A nanobody at this site on the BolA family transcriptional regulator from Fastidiosibacteraceae has to satisfy two kinds of chemistry at once. The edge of a strand offers backbone groups for hydrogen bonding, while the helices beside it present a mix of nonpolar, polar and charged side chains. All structures and effects described here come from computation, not from experiment.

Target sequence: MNTLEKEIIDKLEKAFSPSTLELIDETHKHQKHKQFQAGKSHFKLRIASEQLSSLSTLKAHQAIYTCLGELMQTQIHALSIQIDKS

Starting nanobody: EVQLVESGGGVVQPGGSLRLSCAASGFTVSTSNIYWYRQAAGIERELIASIKFDGTTKYVDSVKGRFTISRDNSENTMYLQMNSLRAEDTGLYYCTAIAYEVDSPNTITFYRYWGQGTLVTVSS

In silico complex, binder last:
Amino acid sequence: MNTLEKEIIDKLEKAFSPSTLELIDETHKHQKHKQFQAGKSHFKLRIASEQLSSLSTLKAHQAIYTCLGELMQTQIHALSIQIDKS
Amino acid sequence: EVQLVESGGGVVQPGGSLRLSCAASGFTVSTSNIYWYRQAAGIERELIASIKFDGTTKYVDSVKGRFTISRDNSENTMYLQMNSLRAEDTGLYYCTAIAYEVDSPNTITFYRYWGQGTLVTVSS
């Protein structure tokens, strides 16, 4: 697990205390995307927490995106977020 | 397909004004976070202004009071009003957005999209 992945996991653990957390690098699946940027990653995130379950679907996904803040601006090109029931 | 198309750049004298536009297609600006970056020659891109989907705006100190980011949801377009322009504002200006696609009821994917840039030159 590289430094970026560890940093993502640490931020999410602190913010949501999830019961389930899985992060998968899927960068090579999206290399054809028109906006693809070399050196930036695409991730699939699976996460479940009580805090996220109390929000609407869109607000829960936005909360996760907001939590990652500057990482989304600098290192992550795309983030696919699957929120499971906790 | 998501696209961002910047326009409104040009040559202007110091103290002048320009309004940059960023026409969006393939997503709705009212539910997206929108950013303006600029890039001077030989320097990395600099975030200068943001407007979040909740309406919150932020600016770097060098442009506060001179630049205003806004959006027009009916035209699906974002703007950067630039007043009191200075030579140091010369650069290539990019709009960027974080947009989402609903993959399934519990899965959403967020993508960052960039325009191609519009050139602003401030010179006497």

Numbering is sequential along each chain and follows no antibody scheme. At the start, the binder's CDR3 pairs its backbone with the target between H77 and I83. Each step mutates the baseline, the best design so far, and is compared with it.

## Step 1: positions 108, 109 and 113

The binder changes I to L at position 108, T to N at position 109 and Y to G at position 113. The old side chains touch target L58 and H61, S80, and H33 and Q35, respectively. Predicted affinity decreases, and the baseline stands. N109 keeps a hydrogen bond to target S80, but L108 loses target L58 and G113 only grazes target Q35. Reduced packing is a likely cause, though no single mutation can be blamed.

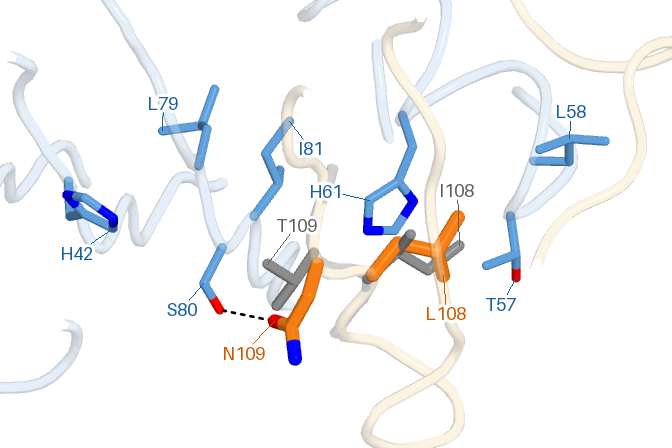
I to L at position 108 and T to N at position 109 near target L58, H61 and S80, with old side chains gray, new ones orange and target residues blue. These views use one predicted model apiece and draw its polar contacts as dashes; the description keeps to bonds found in a majority of the models.

## Step 2: position 112

The mutation is R to S at position 112, where arginine lies against target Q73 and hydrogen bonds to the backbone of target M72 and H77. Predicted affinity rises sharply, making this the baseline. Serine keeps those bonds and adds others to target I76 and H77, while binder framework residues Y37 and L47 now reach target E70. A short polar side chain probably fits the target backbone here and lets the framework settle closer.

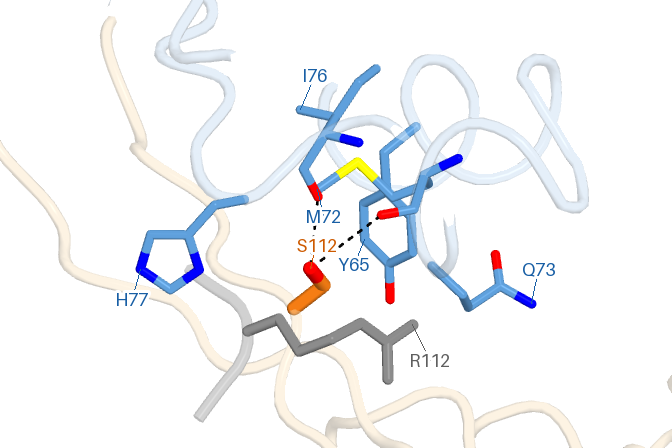
R to S at position 112, beside target M72, Q73, I76 and H77.

## Step 3: position 53

In CDR2, F to N at position 53 replaces a ring that rests on target Q62. The mutation is predicted to be harmless, but is not kept. Asparagine only brushes that glutamine, suggesting that the ring's contact contributes little.

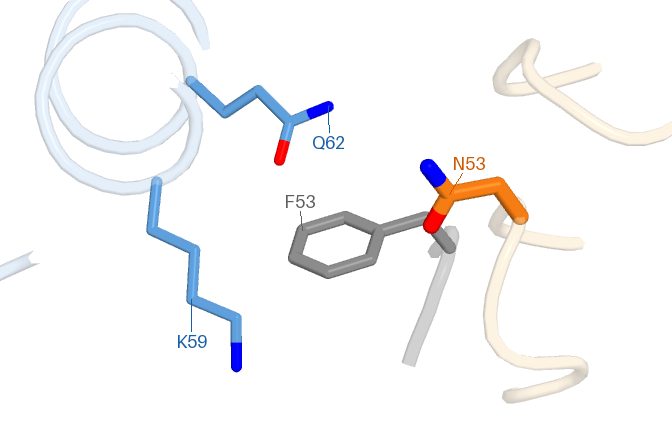
F to N at position 53, with target K59 and Q62.

## Step 4: position 109

T to L at position 109 replaces a threonine that touches and hydrogen bonds to target S80. The result is a predicted loss, so threonine stays. Leucine retains the contact without the bond, and binder Y100 and I108 lose target L58. A polar partner seems better suited to the target's serine hydroxyl.

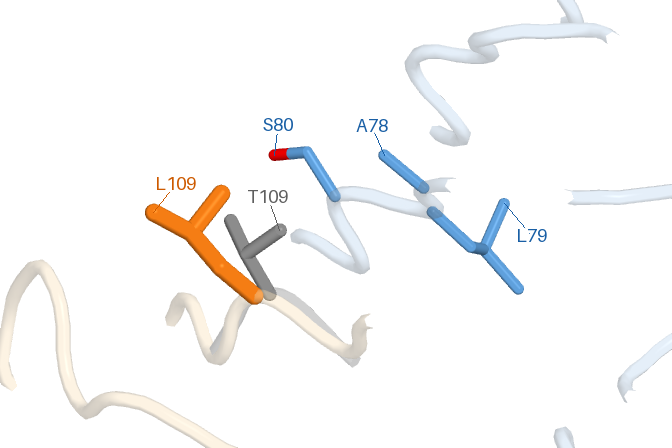
T to L at position 109, against target A78, L79 and S80.

## Step 5: positions 35, 53 and 108

This step combines Y to G at position 35, F to M at position 53 and I to A at position 108. The old side chains meet target Q73, Q62, and L58 and H61, respectively. Predicted affinity falls, and the set is dropped. G35 has no steady contact, M53 only skims the target, and A108 keeps its backbone pairing but loses target L58. Together they probably leave the helices less well covered.

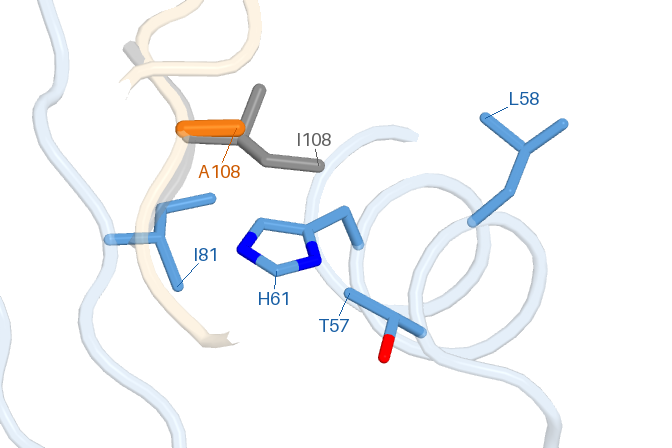
I to A at position 108, among target T57, L58, H61 and I81.

## Step 6: position 113

Y to E at position 113 replaces a ring that now leans on target H77. This is predicted to be harmful, and tyrosine remains. Glutamate makes only faint contact with target Q35, Q37 and H77, so it likely fails to replace the broad aromatic surface.

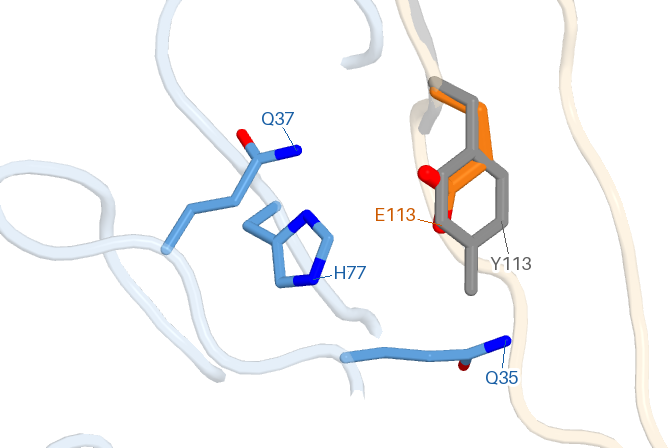
Y to E at position 113, near target Q35, Q37 and H77.

## Step 7: position 111

Next is Y to Q at position 111, whose tyrosine covers target H77 and A78. Predicted affinity decreases, leaving the baseline unchanged. Glutamine still meets target A78, but both it and binder Y113 lose target H77. A polar amide may be a poor cover for this partly nonpolar patch.

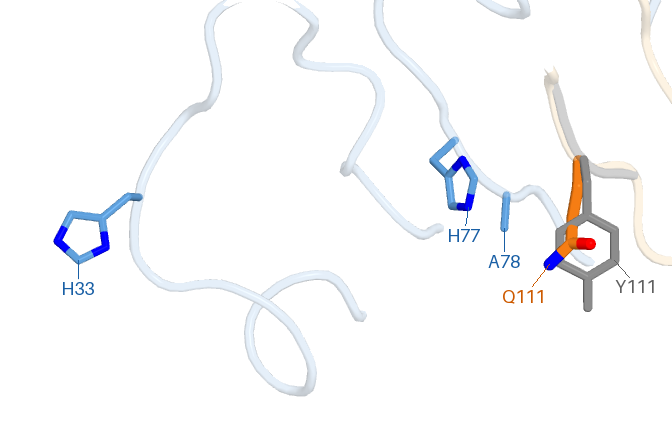
Y to Q at position 111, with target H33, H77 and A78.

## Step 8: position 29

V to F at position 29 enlarges a CDR1 residue with no lasting target contact. It brings a predicted gain and joins the baseline. Phenylalanine makes no steady contact either, and binder F53 loosens from target Q62. The contacts do not explain the gain, although a change in CDR1's internal packing is possible.

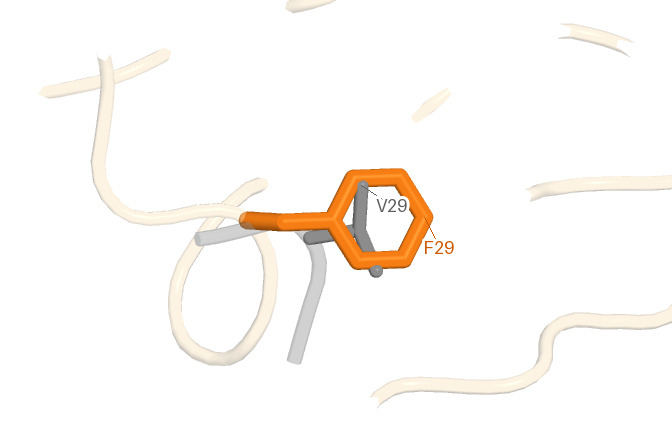
V to F at position 29, with the old binder laid onto the new pose and no target residue close enough to draw.

## Step 9: position 112

S to T at position 112 adds a methyl group to the serine that hydrogen bonds with target M72, I76 and H77. Predicted affinity falls, so serine is retained. Threonine preserves these bonds and touches target Q73, while binder F110 loses target Q62. The branch may shift the loop, but the contacts give no clear cause.

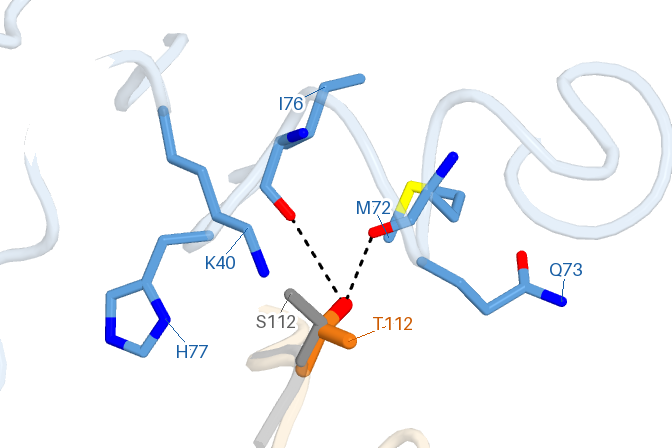
S to T at position 112, beside target M72, Q73, I76 and H77.

## Step 10: position 33

N to D at position 33 puts a charge on a CDR1 residue that hydrogen bonds to target Y65. Predicted affinity is essentially unchanged, as is the baseline. Aspartate keeps the bond, presumably because either side chain can accept it from the tyrosine hydroxyl.

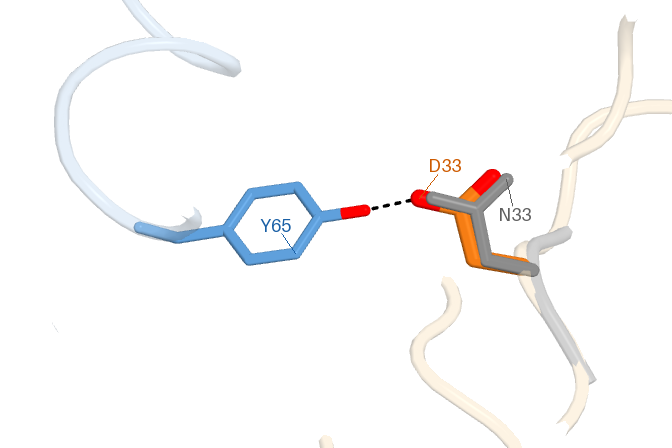
N to D at position 33, facing target Y65.

## Step 11: positions 33, 98 and 112

N to D at position 33 returns, with I to M at position 98 and S to N at position 112. Beforehand, N33 bonds to target Y65, I98 touches target Y65, M72 and Q73, and S112 bonds to target M72, I76 and H77. The combination is predicted to be damaging and is set aside. N112 adds contacts, but M98 and binder W114 lose their packing against target Q73, and the framework's hold on target E70 loosens. The longer side chains may push the framework away.

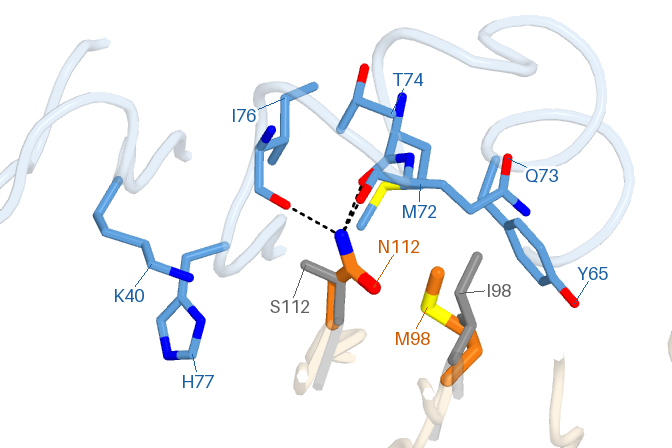
S to N at position 112 and I to M at position 98, with target Y65, M72, Q73, I76 and H77.

## Step 12: positions 33, 34 and 53

Here N to D at position 33 accompanies I to M at position 34 and F to S at position 53. N33 bonds to target Y65, I34 has no steady target contact, and F53 just grazes target Q62. Predicted affinity increases, and all three enter the baseline. D33 keeps its bond, while M34 and S53 make no lasting contact, so the interface offers no explanation. Aspartate alone is neutral in step 10, which points to the other mutations or to the combination.

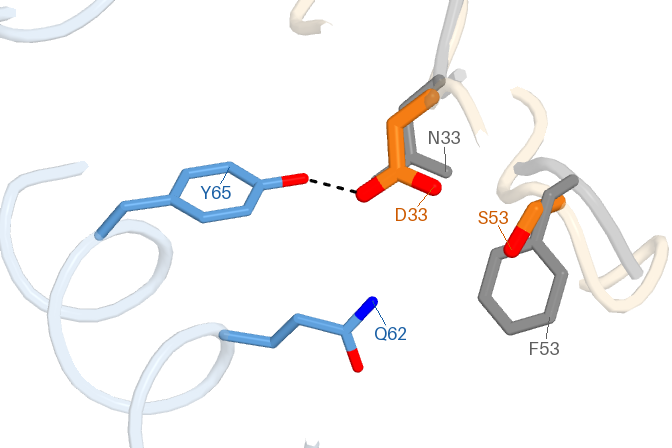
N to D at position 33 and F to S at position 53, near target Q62 and Y65.

## Step 13: position 112

S to T at position 112 is repeated on the new baseline, where serine still bonds to target M72, I76 and H77. This time it is predicted to be tolerated, though it is not adopted. Threonine trades the bond to target M72 for packing, and binder T96 reaches target Q73. The cost of the methyl group apparently depends on the surrounding design.

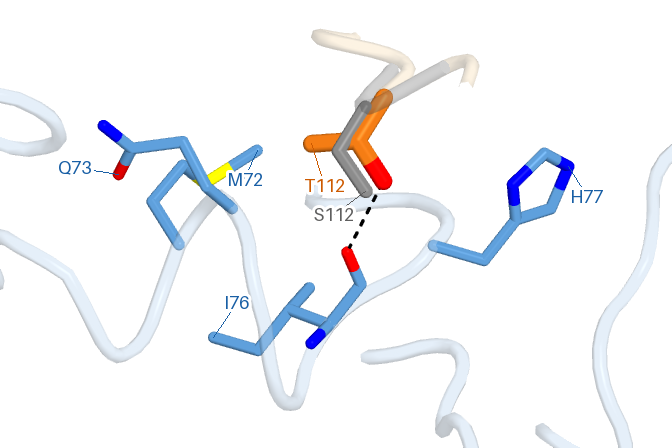
S to T at position 112, among target M72, Q73, I76 and H77.

## Step 14: position 112

S to R at position 112 swaps the same hydrogen-bonded serine for the starting residue. A predicted loss follows, and serine stays. Arginine lies against target Q73 and keeps the bonds to target H77, but not those to M72 and I76. Binder Y37 also loses target T74, and binder L47 loses target E70, again suggesting that bulk here holds the framework off.

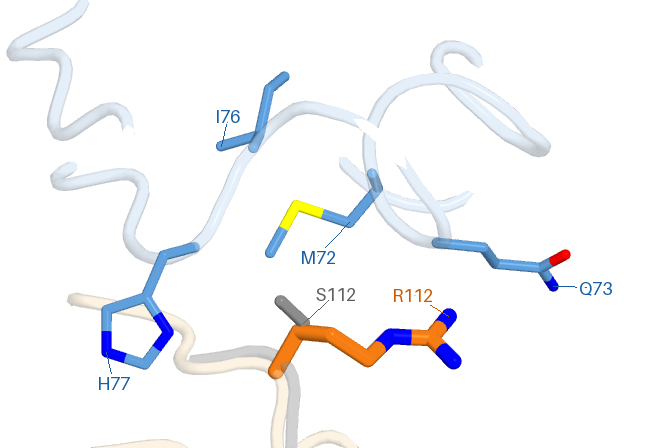
S to R at position 112, with target M72, Q73, I76 and H77.

## Step 15: position 111

Y to L at position 111 replaces a ring that now rests only on target A78. Predicted affinity holds steady, and the baseline keeps tyrosine. Leucine makes the same contact. Given the result with glutamine, nonpolar surface seems to matter more here than aromaticity.

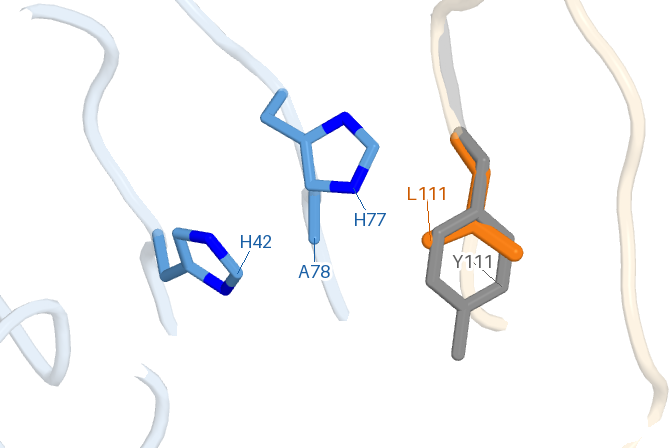
Y to L at position 111, near target H42, H77 and A78.

## Step 16: position 108

I to E at position 108 introduces a charge where isoleucine sits against target L58 and H61. Predicted affinity falls steeply, and the mutation is discarded. Glutamate keeps target H61 and the backbone pairing with target I81, but both it and binder Y100 lose target L58. Leucine and alanine also lose that contact in earlier combinations, so the larger drop may reflect the cost of partly burying a carboxylate.

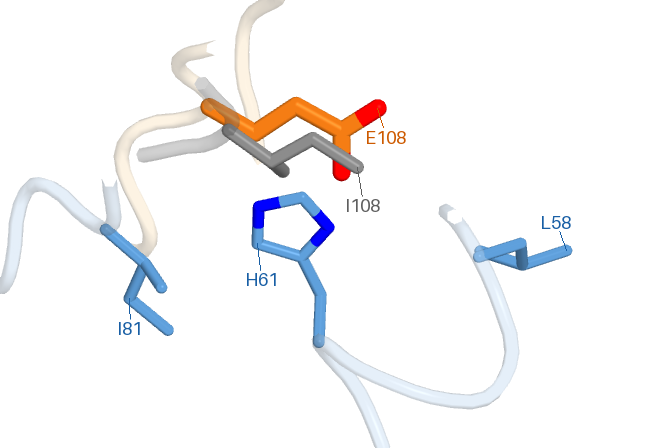
I to E at position 108, beside target L58, H61 and I81.

## Step 17: position 32

S to A at position 32 removes a hydroxyl from a CDR1 residue with no stable target contact. The predicted effect is neutral, and serine remains. Alanine does not engage the target either, which probably explains the indifference.

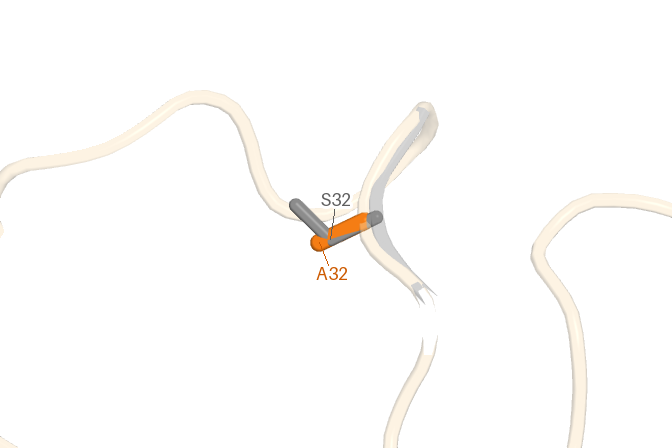
S to A at position 32, with no target residue near enough to draw.

## Step 18: positions 98, 105 and 110

CDR3 receives I to L at position 98, P to T at position 105 and F to I at position 110. I98 touches target Y65, M72 and Q73, P105 skims target T57, and F110 nestles among target H61, Q62, Y65 and I81. The predicted loss is large, and none is kept. T105 gains a backbone bond to target T57, but L98 loses target Y65, and I110 gives up target H61 and Q62 while gaining M72. Losing the ring that spans helix and strand is a plausible cause, though it is not tested alone.

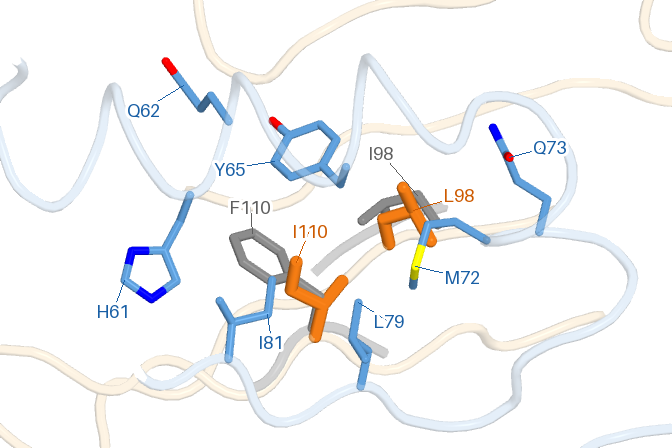
F to I at position 110 and I to L at position 98, among target H61, Q62, Y65, M72, Q73 and I81.

## Step 19: positions 33, 35 and 106

The mutations are D to M at position 33, Y to L at position 35 and N to L at position 106. D33 bonds to target Y65, Y35 touches target Q73, and N106 bonds to target H61 and I83. The set is predicted to be harmful, so the baseline stands. L35 keeps its contact and L106 its backbone bonds, but the side-chain bonds to target Y65 and I83 vanish, and binder Y37 loses target E70. The nonpolar replacements probably cannot compensate for those polar interactions.

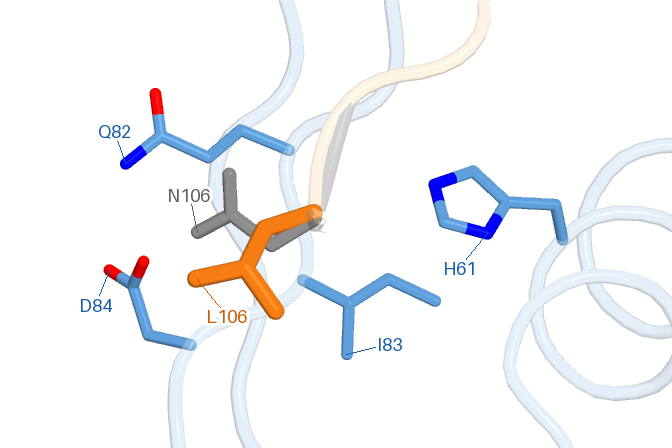
N to L at position 106, near target H61, Q82, I83 and D84.

## The resulting design

The best design overall is the baseline from step 12: EVQLVESGGGVVQPGGSLRLSCAASGFTFSTSDMYWYRQAAGIERELIASIKSDGTTKYVDSVKGRFTISRDNSENTMYLQMNSLRAEDTGLYYCTAIAYEVDSPNTITFYSYWGQGTLVTVSS

It carries V to F at position 29, N to D at position 33, I to M at position 34, F to S at position 53 and R to S at position 112. Its predicted affinity is far above that of the start, and its interface is modelled with confidence.

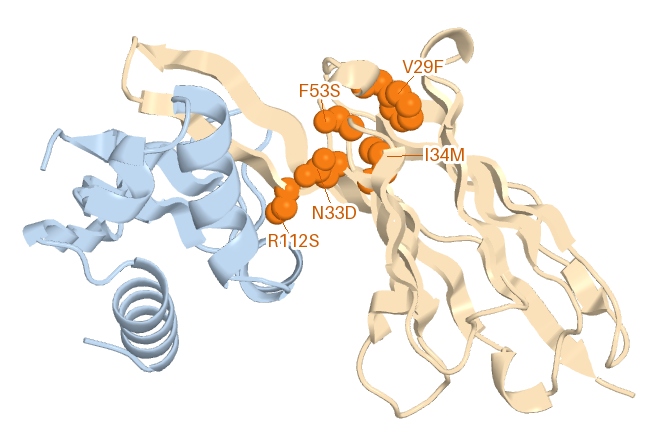
The whole final complex, with the target pale blue, the binder pale orange and side chains that differ from the start as orange spheres.

## What this target wants

The predictions favor a CDR3 that pairs with the target backbone through binder positions 106, 108, 110 and 112, while presenting nonpolar side chains to the helices. Isoleucine at 108 reaches target L58 and H61. Phenylalanine at 110 and isoleucine at 98 cover the region around target Y65, although they are only tested together. At 112, a small polar residue is favored: serine bonds to the target backbone and appears to let binder Y37 and L47 reach target E70.

Around this core, the predictions favor threonine at 109, tyrosine or leucine at 111, and tyrosine at 113. Asparagine and aspartate serve equally at 33, while support for tyrosine at 35 and asparagine at 106 comes only from combined mutations. Positions 32 and 53 accept the single substitutions tried. Binder F29 and M34 accompany predicted gains without steady target contact, and only F29 is tested alone.

The predictions argue against a negative charge at 108 or 113, a bulky residue at 112, stripping away the side chains that cover the helices, and replacing hydrogen-bonding side chains at the interface with purely nonpolar ones.